Designing a minibinder against a Helicobacter pylori type VII secretion protein

The target, a type VII secretion protein from Helicobacter pylori or possibly one domain of it, has this sequence: MSRVQMDTEEVREFVGHLERFKELLREEVNSLSNHFHNLESWRDARRDKFSEVLDNLKSTFNEFDEAAQEQIAWLKERIRVLEEDY

The starting binder, 72 residues long, has this sequence: MSSKEKKYALAYTRGFFEVFLWKQNGGDESELEEKLSSLPPEARAVALILIEALLSSSSSSSRERERERERR

In silico complex, binder last:
């Protein structure tokens, strides 16, 4: 049996934590990328391979960021509707 | 940062990177249920969001799901 009701307080708390996590992760991914690109003394094939993995990480974060933002927006709207006495 | 916030951050980070590594290792969908069931709830929530995004991205025509969701 699936759940029918939504506990808006619990969901609001989840949304807040998800927003916070997304901001922290963005900062860490950006910081890692900046530090990596400032490593001018590392110039070999392994550096190039790591750069590719880092690009994949940034792309993966961007997909997460966009999807999480859509879920957050949907959940906030759903909470607002439910709390307006439906 | 409080120790409670560190626990949440660690769980969310684990969820994100488990999915990232799964994708890097070939992205075999049959492995997803096992991975998700092994995660704590907070990590699983982040993992699910990312999995949905990654699967939608590999399917270039996934916009229909979003349009249908808008109407609810």
């Amino acid at each position: 049996m699936s759940r029918v009701q939504m506990d808006t307080e619990e969901v609001r708390e989840f949304v807040g934590h998800l927003e916070r996590f997304k901001e922290l992760l963005r900062e860490e991914v950006n910081s890692l990328s900046n530090h990596f690109h400032n490593l001018e003394s590392w110039r070999d094939a392994r550096r190039d391979k790591f750069s590719e993995v880092l690009d994949n990480l940034k792309s993966t974060f961007n997909e997460f960021d966009e999807a999480a933002q859509e879920q957050i927006a949907w959940l906030k709207e759903r909470i607002r509707v439910l709390e307006e006495d439906y | 940062m409080s120790s409670k916030e560190k626990k949440y951050a660690l769980a969310y980070t684990r969820g994100f990177f488990e999915v990232f590594l799964w994708k890097q290792n070939g992205g075999d969908e049959s492995e997803l249920e096992e991975k998700l069931s092994s995660l704590p709830p907070e990590a699983r929530a982040v993992a699910l969001i990312l999995i949905e995004a990654l699967l939608s991205s590999s399917s270039s025509s996934s916009r229909e799901r979003e349009r249908e969701r808008e109407r609810r």

The site is a largely hydrophobic face of the target's helices, running from Phe14 to Leu25 and from Val53 to Gln71. It mixes aromatic and aliphatic side chains with polar ones such as His17, Arg20, Asn56 and Glu63. The binder meets it with helices 1 and 3. Every structure and outcome here is a computed prediction, and none has been measured experimentally.

Each design makes one or more swaps in the template, which is the best binder so far, and is compared with it.

The binder bearing alanine 45 to leucine, glutamate 52 to leucine and alanine 53 to isoleucine is predicted to fall far short of the template. The two alanines lie against target Phe14 and Glu63 respectively, while Glu52 has no regular partner. Bulkier side chains might crowd the interface, but the variant has no reliable pose to show this.

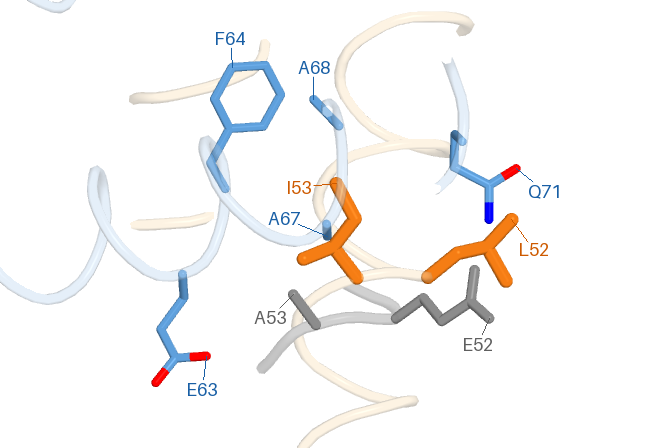
Alanine 53 to isoleucine and glutamate 52 to leucine, overlaid on the template's pose near target Glu63, Phe64 and Ala67, with old side chains gray, new ones orange and target residues blue. Only one of the repeated predictions is pictured each time, with dashes for its possible hydrogen bonds; some don't hold up in repeat predictions, and the text doesn't count them.

Swapping tyrosine 12 to isoleucine, phenylalanine 20 to methionine and valine 46 to isoleucine is expected to weaken the complex greatly. In the template, Tyr12 touches target His17 and Phe21, Phe20 covers target Val53, Asn56, Leu57 and Thr60, and Val46 meets target Phe21 and Phe64. The new placement is uncertain, suggesting that hydrophobic character without the original shapes is not enough.

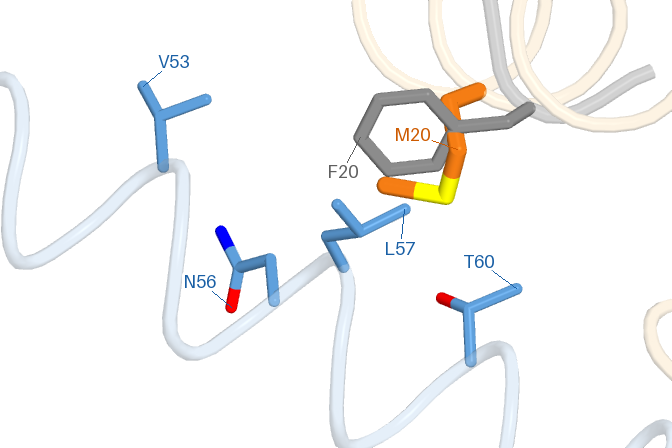
Phenylalanine 20 to methionine, with target Val53, Asn56, Leu57 and Thr60.

The lysine 4 to arginine swap is about neutral for predicted affinity. Lys4 has no lasting contact, whereas arginine forms a salt bridge with target Glu13. Exposed charges are already well solvated, which may explain why pairing them adds so little. The template keeps lysine.

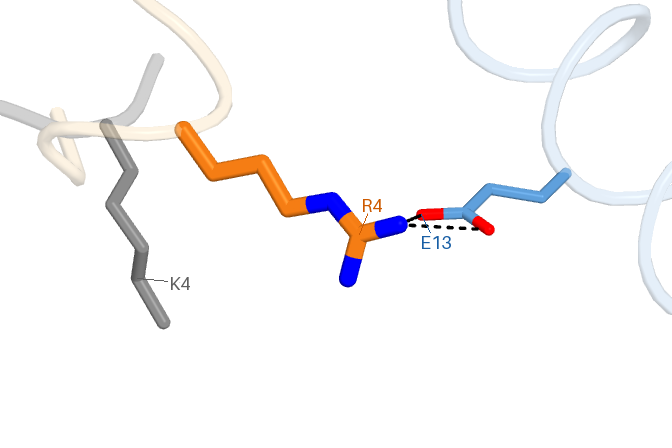
Lysine 4 to arginine, with target Glu13.

With phenylalanine 17 to glutamine, glutamine 24 to asparagine and glutamate 52 to arginine, the modelled binder engages the target much less readily. Phe17 normally rests on target Leu57 and Gln24 on target Asn56, with Glu52 free. No dependable pose emerges. Placing a polar amide beside the target's leucine is a plausible cost, though the swaps cannot be separated.

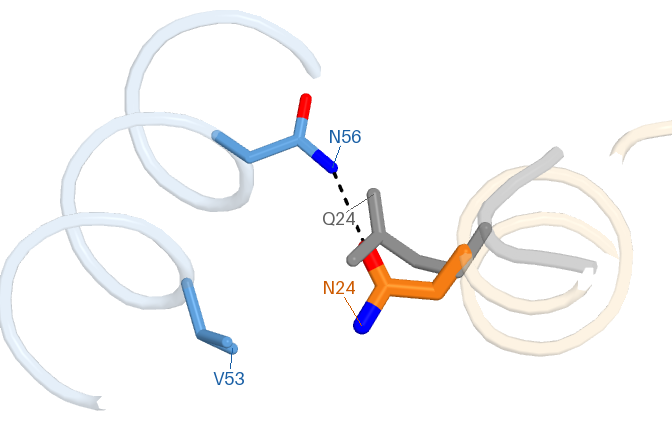
Glutamine 24 to asparagine, with target Val53 and Asn56.

The binder bearing leucine 50 to alanine underperforms the template in the prediction. Leucine fills the space against target Thr60 and Phe64, while alanine only grazes Phe64. Binder Leu54 also loses its contact with target Glu63. Leucine's bulk therefore seems to support both its own packing and its neighbour's.

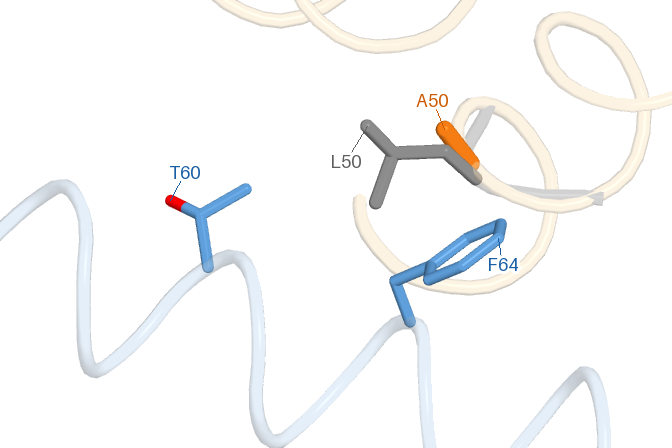
Leucine 50 to alanine, with target Thr60 and Phe64.

Changing isoleucine 49 to phenylalanine is expected to weaken the complex. Ile49 sits among target Leu18, Phe64, Ala67 and Ala68, and with phenylalanine the binder has no well-defined placement. A rigid, flat ring probably fits this pocket less well than a compact branched chain.

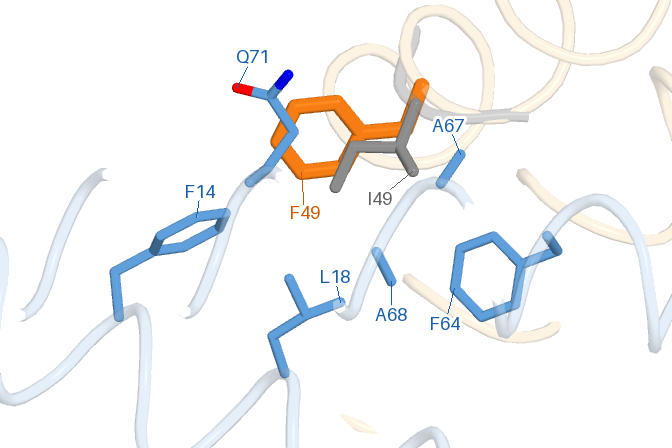
Isoleucine 49 to phenylalanine, with target Leu18, Phe64, Ala67 and Ala68.

Together, tyrosine 12 to tryptophan, isoleucine 49 to methionine and leucine 50 to arginine sharply reduce predicted affinity. These swaps disturb the residues facing target His17 and Phe21, the Leu18 pocket, and Thr60 and Phe64, leaving no trustworthy pose. Burying arginine's charge beside the target's Phe64 could be costly, but the other swaps may contribute too.

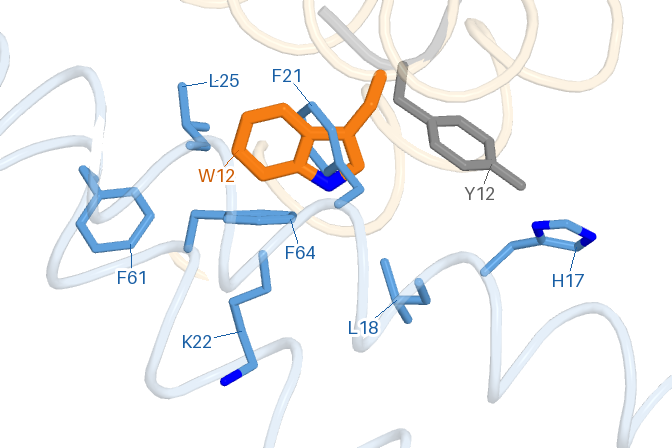
Tyrosine 12 to tryptophan, overlaid on the template's pose near target His17, Leu18 and Phe21.

Given isoleucine 49 to leucine, leucine 50 to isoleucine and glutamate 66 to histidine, the binder is predicted to bind far less readily. Ile49 and Leu50 both contact target Phe64, whereas Glu66 is outside the interface. The variant cannot be placed with confidence. Leucine and isoleucine differ only in where they branch, so this patch may be sensitive to exact shape.

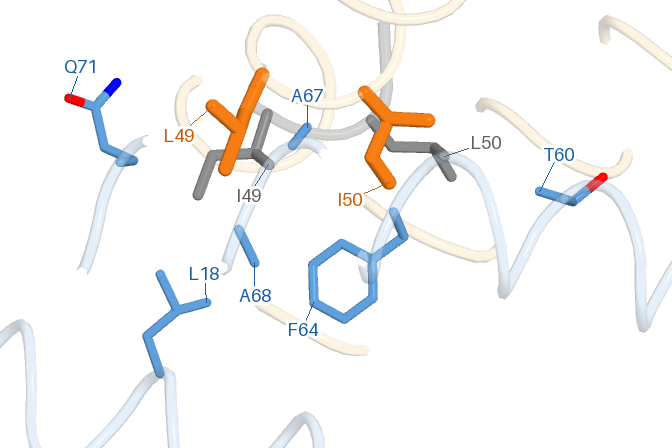
Isoleucine 49 to leucine and leucine 50 to isoleucine, with target Leu18, Thr60, Phe64 and Ala67.

The binder bearing phenylalanine 16 to tyrosine and arginine 72 to tryptophan trails the template by a wide predicted margin. Phe16 nestles among target Leu25, Leu57, Thr60, Phe61 and Phe64, while the terminal Arg72 has no steady partner. The new pose is unresolved, but the likelier cause is tyrosine's hydroxyl, which would need room and a hydrogen-bond partner in a mostly nonpolar pocket.

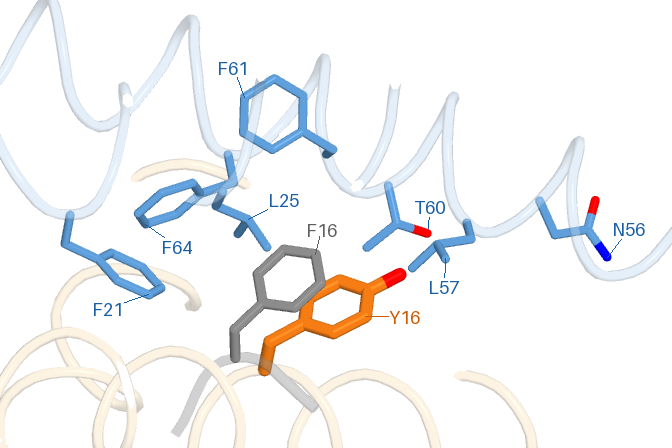
Phenylalanine 16 to tyrosine, overlaid on the template's pose near target Leu25, Leu57, Phe61 and Phe64.

Swapping phenylalanine 20 to leucine and leucine 54 to phenylalanine is expected to leave a much weaker complex. Phe20 spans the target from Val53 to Thr60, and Leu54 leans on target Glu63. Again no convincing pose is found. Both aliphatic replacements for Phe20 accompany large losses, hinting that its broad ring matters, though neither is tested alone.

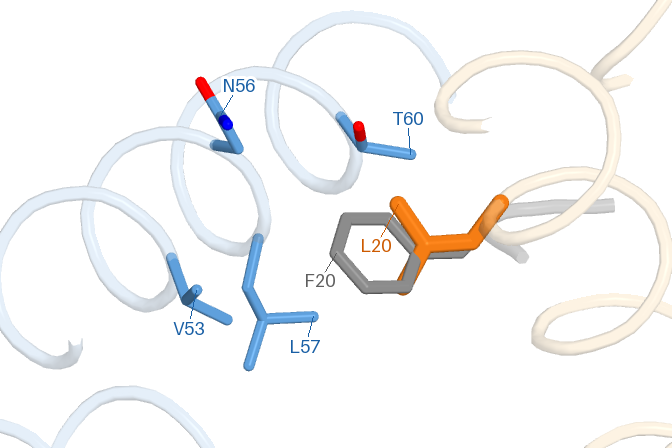
Phenylalanine 20 to leucine, with target Val53, Asn56, Leu57 and Thr60.

The pair glutamate 5 to lysine and glutamine 24 to histidine reduces predicted affinity. Glu5 forms a salt bridge with target Arg20, and lysine puts a positive charge beside that arginine instead. His24 touches target Val53, where glutamine touches Asn56. Repulsion is a natural explanation, although the shift at position 24 may share responsibility.

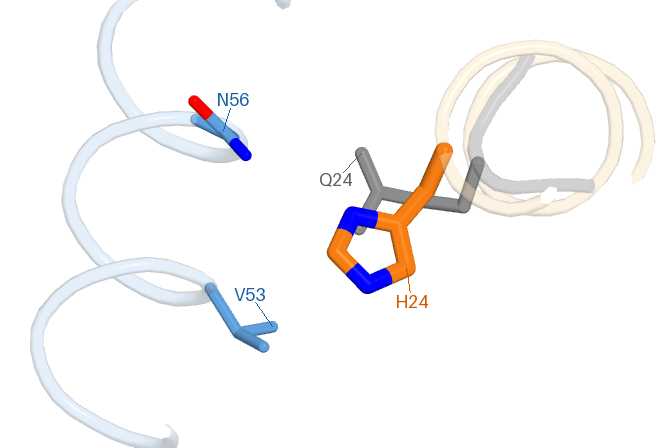
Glutamine 24 to histidine, with target Val53 and Asn56.

With alanine 53 to leucine alone, the modelled binder attaches much less readily. Alanine's methyl group lies against target Glu63, and the leucine variant has no reliable pose. The helices probably approach too closely here to accommodate leucine comfortably, which could also explain the earlier design containing isoleucine.

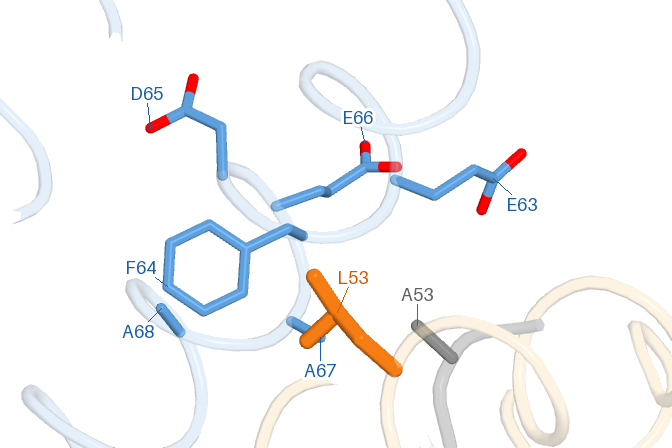
Alanine 53 to leucine, overlaid on the template's pose near target Glu63, Phe64 and Ala67.

The binder bearing glutamate 66 to lysine is predicted to perform much like the template. Neither side chain holds a contact with the target, so reversing this charge appears to matter little. Binder Ile49 loses touch with target Leu18 at no evident cost. The starting binder remains the template.

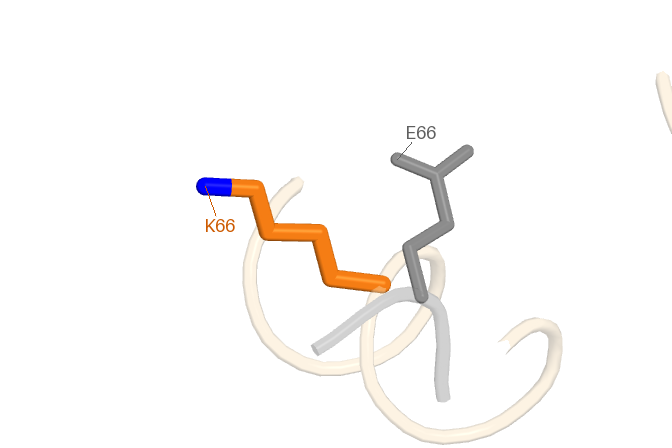
Glutamate 66 to lysine, with the template overlaid on the new pose and no target residue near enough to draw.

Changing alanine 9 to tyrosine and alanine 45 to methionine is expected to strengthen the complex. Ala9 only brushes target Phe21, while tyrosine settles against both Phe21 and Leu24. Met45 keeps alanine's contact with target Phe14. The ring seems to cover hydrophobic surface that was underused, though methionine may also help. Both swaps enter the template.

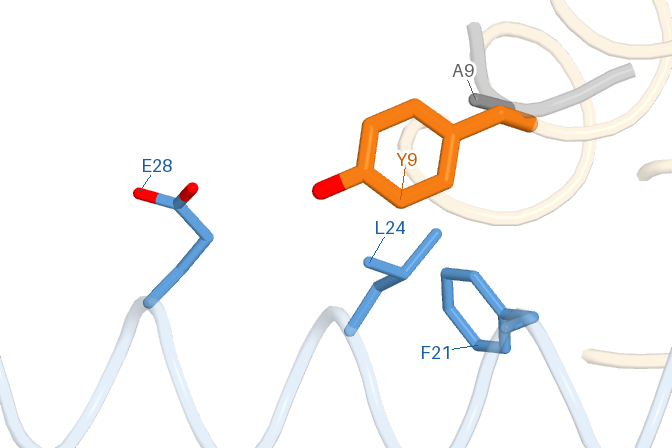
Alanine 9 to tyrosine, with target Phe21, Leu24 and Glu28.

Together, tyrosine 8 to arginine, leucine 10 to alanine and glutamine 24 to methionine enhance predicted affinity. Arg8 stays against target His17, and position 10 remains out of contact. Met24 gives up glutamine's hydrogen bond to target Asn56 but lies along both Asn56 and Val53. Binder Tyr9 now also reaches target His17 and Arg20, while binder Phe17 loses a contact with target Leu25. Broader packing may explain the gain, and all three swaps are carried forward.

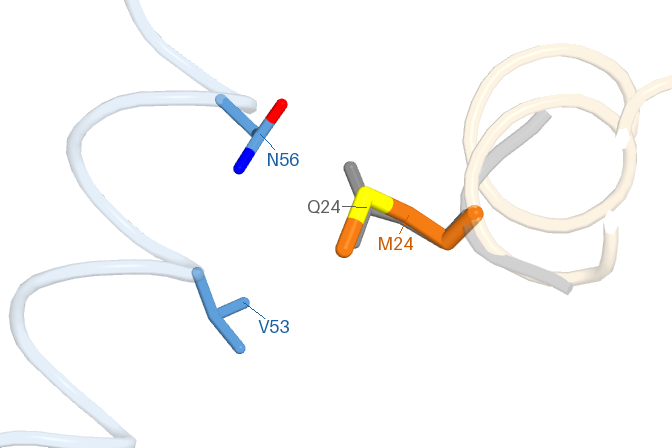
Glutamine 24 to methionine, with target Val53 and Asn56.

With glutamate 18 to tyrosine, the binder is predicted to bind more readily. Neither residue has a persistent target contact, but binder Glu42 now touches target Phe14 and hydrogen-bonds to target His17. The effect may be indirect, through how the binder's helices sit, but the contacts do not reveal a mechanism. Tyr18 joins the template.

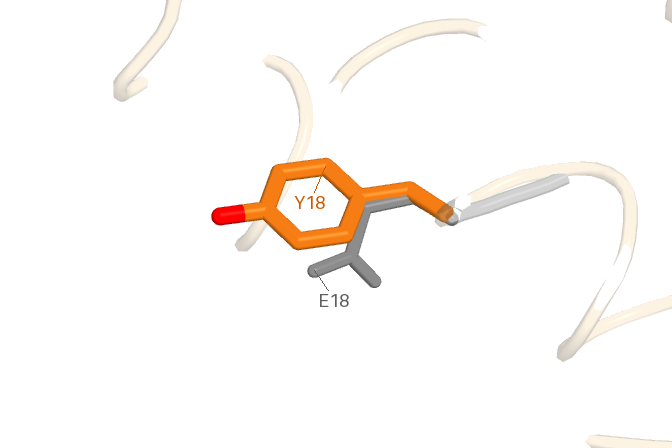
Glutamate 18 to tyrosine, with no target residue near enough to draw.

The binder bearing methionine 1 to phenylalanine, alanine 53 to histidine and leucine 54 to tyrosine is predicted to do worse than the template. Phe1 meets target Arg20 and Leu24, where methionine only skims Leu24. His53 extends from target Glu63 to Ala67, and Tyr54 adds a hydrogen bond to Glu63. Meanwhile, binder Leu50 trades target Thr60 for Glu63. The added bulk may displace helix 3, offsetting the new contacts.

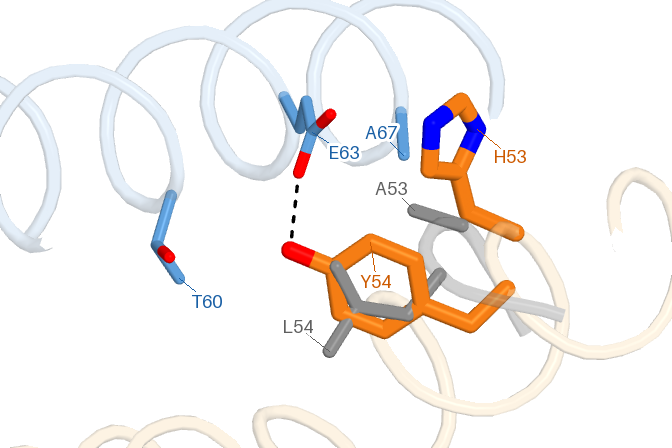
Alanine 53 to histidine and leucine 54 to tyrosine, with target Thr60, Glu63 and Ala67.

Swapping arginine 8 to asparagine, tyrosine 9 to threonine and tyrosine 12 to leucine is expected to weaken the complex severely. Asn8 loses the hydrogen bond that Arg8 makes to target His17 in this template. Thr9 retains only glancing contact with target Phe21 and Leu24, and Leu12 keeps Phe21 but loses His17. The smaller side chains apparently leave this patch poorly covered, and a regained salt bridge from binder Glu5 to target Arg20 does not compensate.

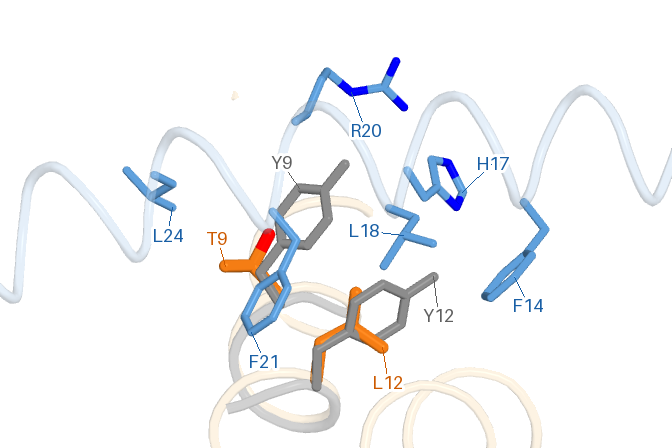
Tyrosine 9 to threonine and tyrosine 12 to leucine, with target His17, Arg20, Phe21 and Leu24.

The alanine 53 to leucine swap, repeated on the current template, greatly reduces predicted affinity. This time leucine is seen against target Ala67 as well as alanine's partner Glu63, and binder Lys23 gains a hydrogen bond to target Thr60. These additions do not explain the loss, but the same result on two templates supports a tight fit at position 53.

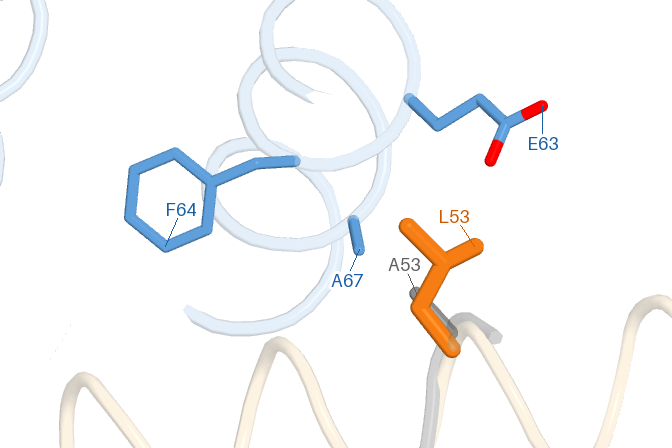
Alanine 53 to leucine, with target Glu63, Phe64 and Ala67.

The best design is the one that introduces Tyr18, and it also carries Arg8, Tyr9, Ala10, Met24 and Met45. It is predicted to bind far better than the starting binder, with a confidently modelled interface.

Its sequence is: MSSKEKKRYAAYTRGFFYVFLWKMNGGDESELEEKLSSLPPEARMVALILIEALLSSSSSSSRERERERERR

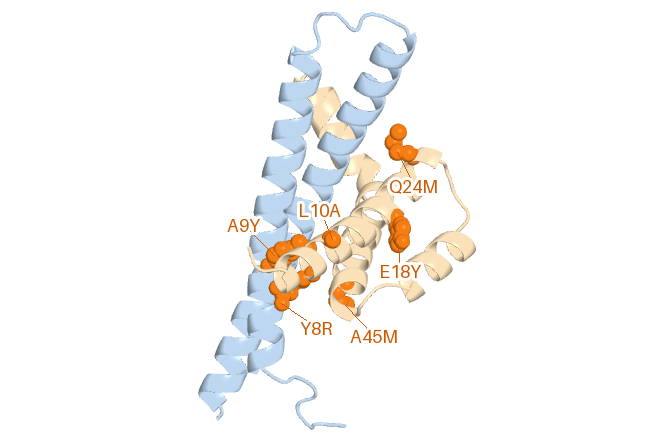
The whole final complex, with the target pale blue, the binder pale orange and side chains that differ from the start shown as orange spheres.

For this target, the predictions favor a closely fitted hydrophobic centre. On binder helix 1, that means Phe16 in the pocket around target Leu25, Leu57, Phe61 and Phe64, with Phe17 and Phe20 alongside on Leu57. On binder helix 3, it means branched aliphatic residues around target Phe64, namely Val46, Ile49 and Leu50, followed by a small alanine at 53 opposite target Glu63. The evidence is most direct for positions 49, 50 and 53, each of which is changed alone.

At the edges, the predictions favor long or aromatic side chains: Arg8, Tyr9 and Tyr12 over the target's His17 and Phe21 patch, Met24 by target Asn56, and Met45 by target Phe14. These preferences come from grouped swaps, so their individual contributions are uncertain. Binder Glu42 and Ser57 supply hydrogen bonds to target His17 and Glu63 respectively, and binder Tyr18 appears to help indirectly.

The predictions argue against enlarging binder position 53, shrinking position 50 or putting phenylalanine at 49. More tentatively, they discourage polar groups in the hydrophobic centre, shorter side chains over target His17 and Phe21, and a positive charge at binder position 5 beside target Arg20.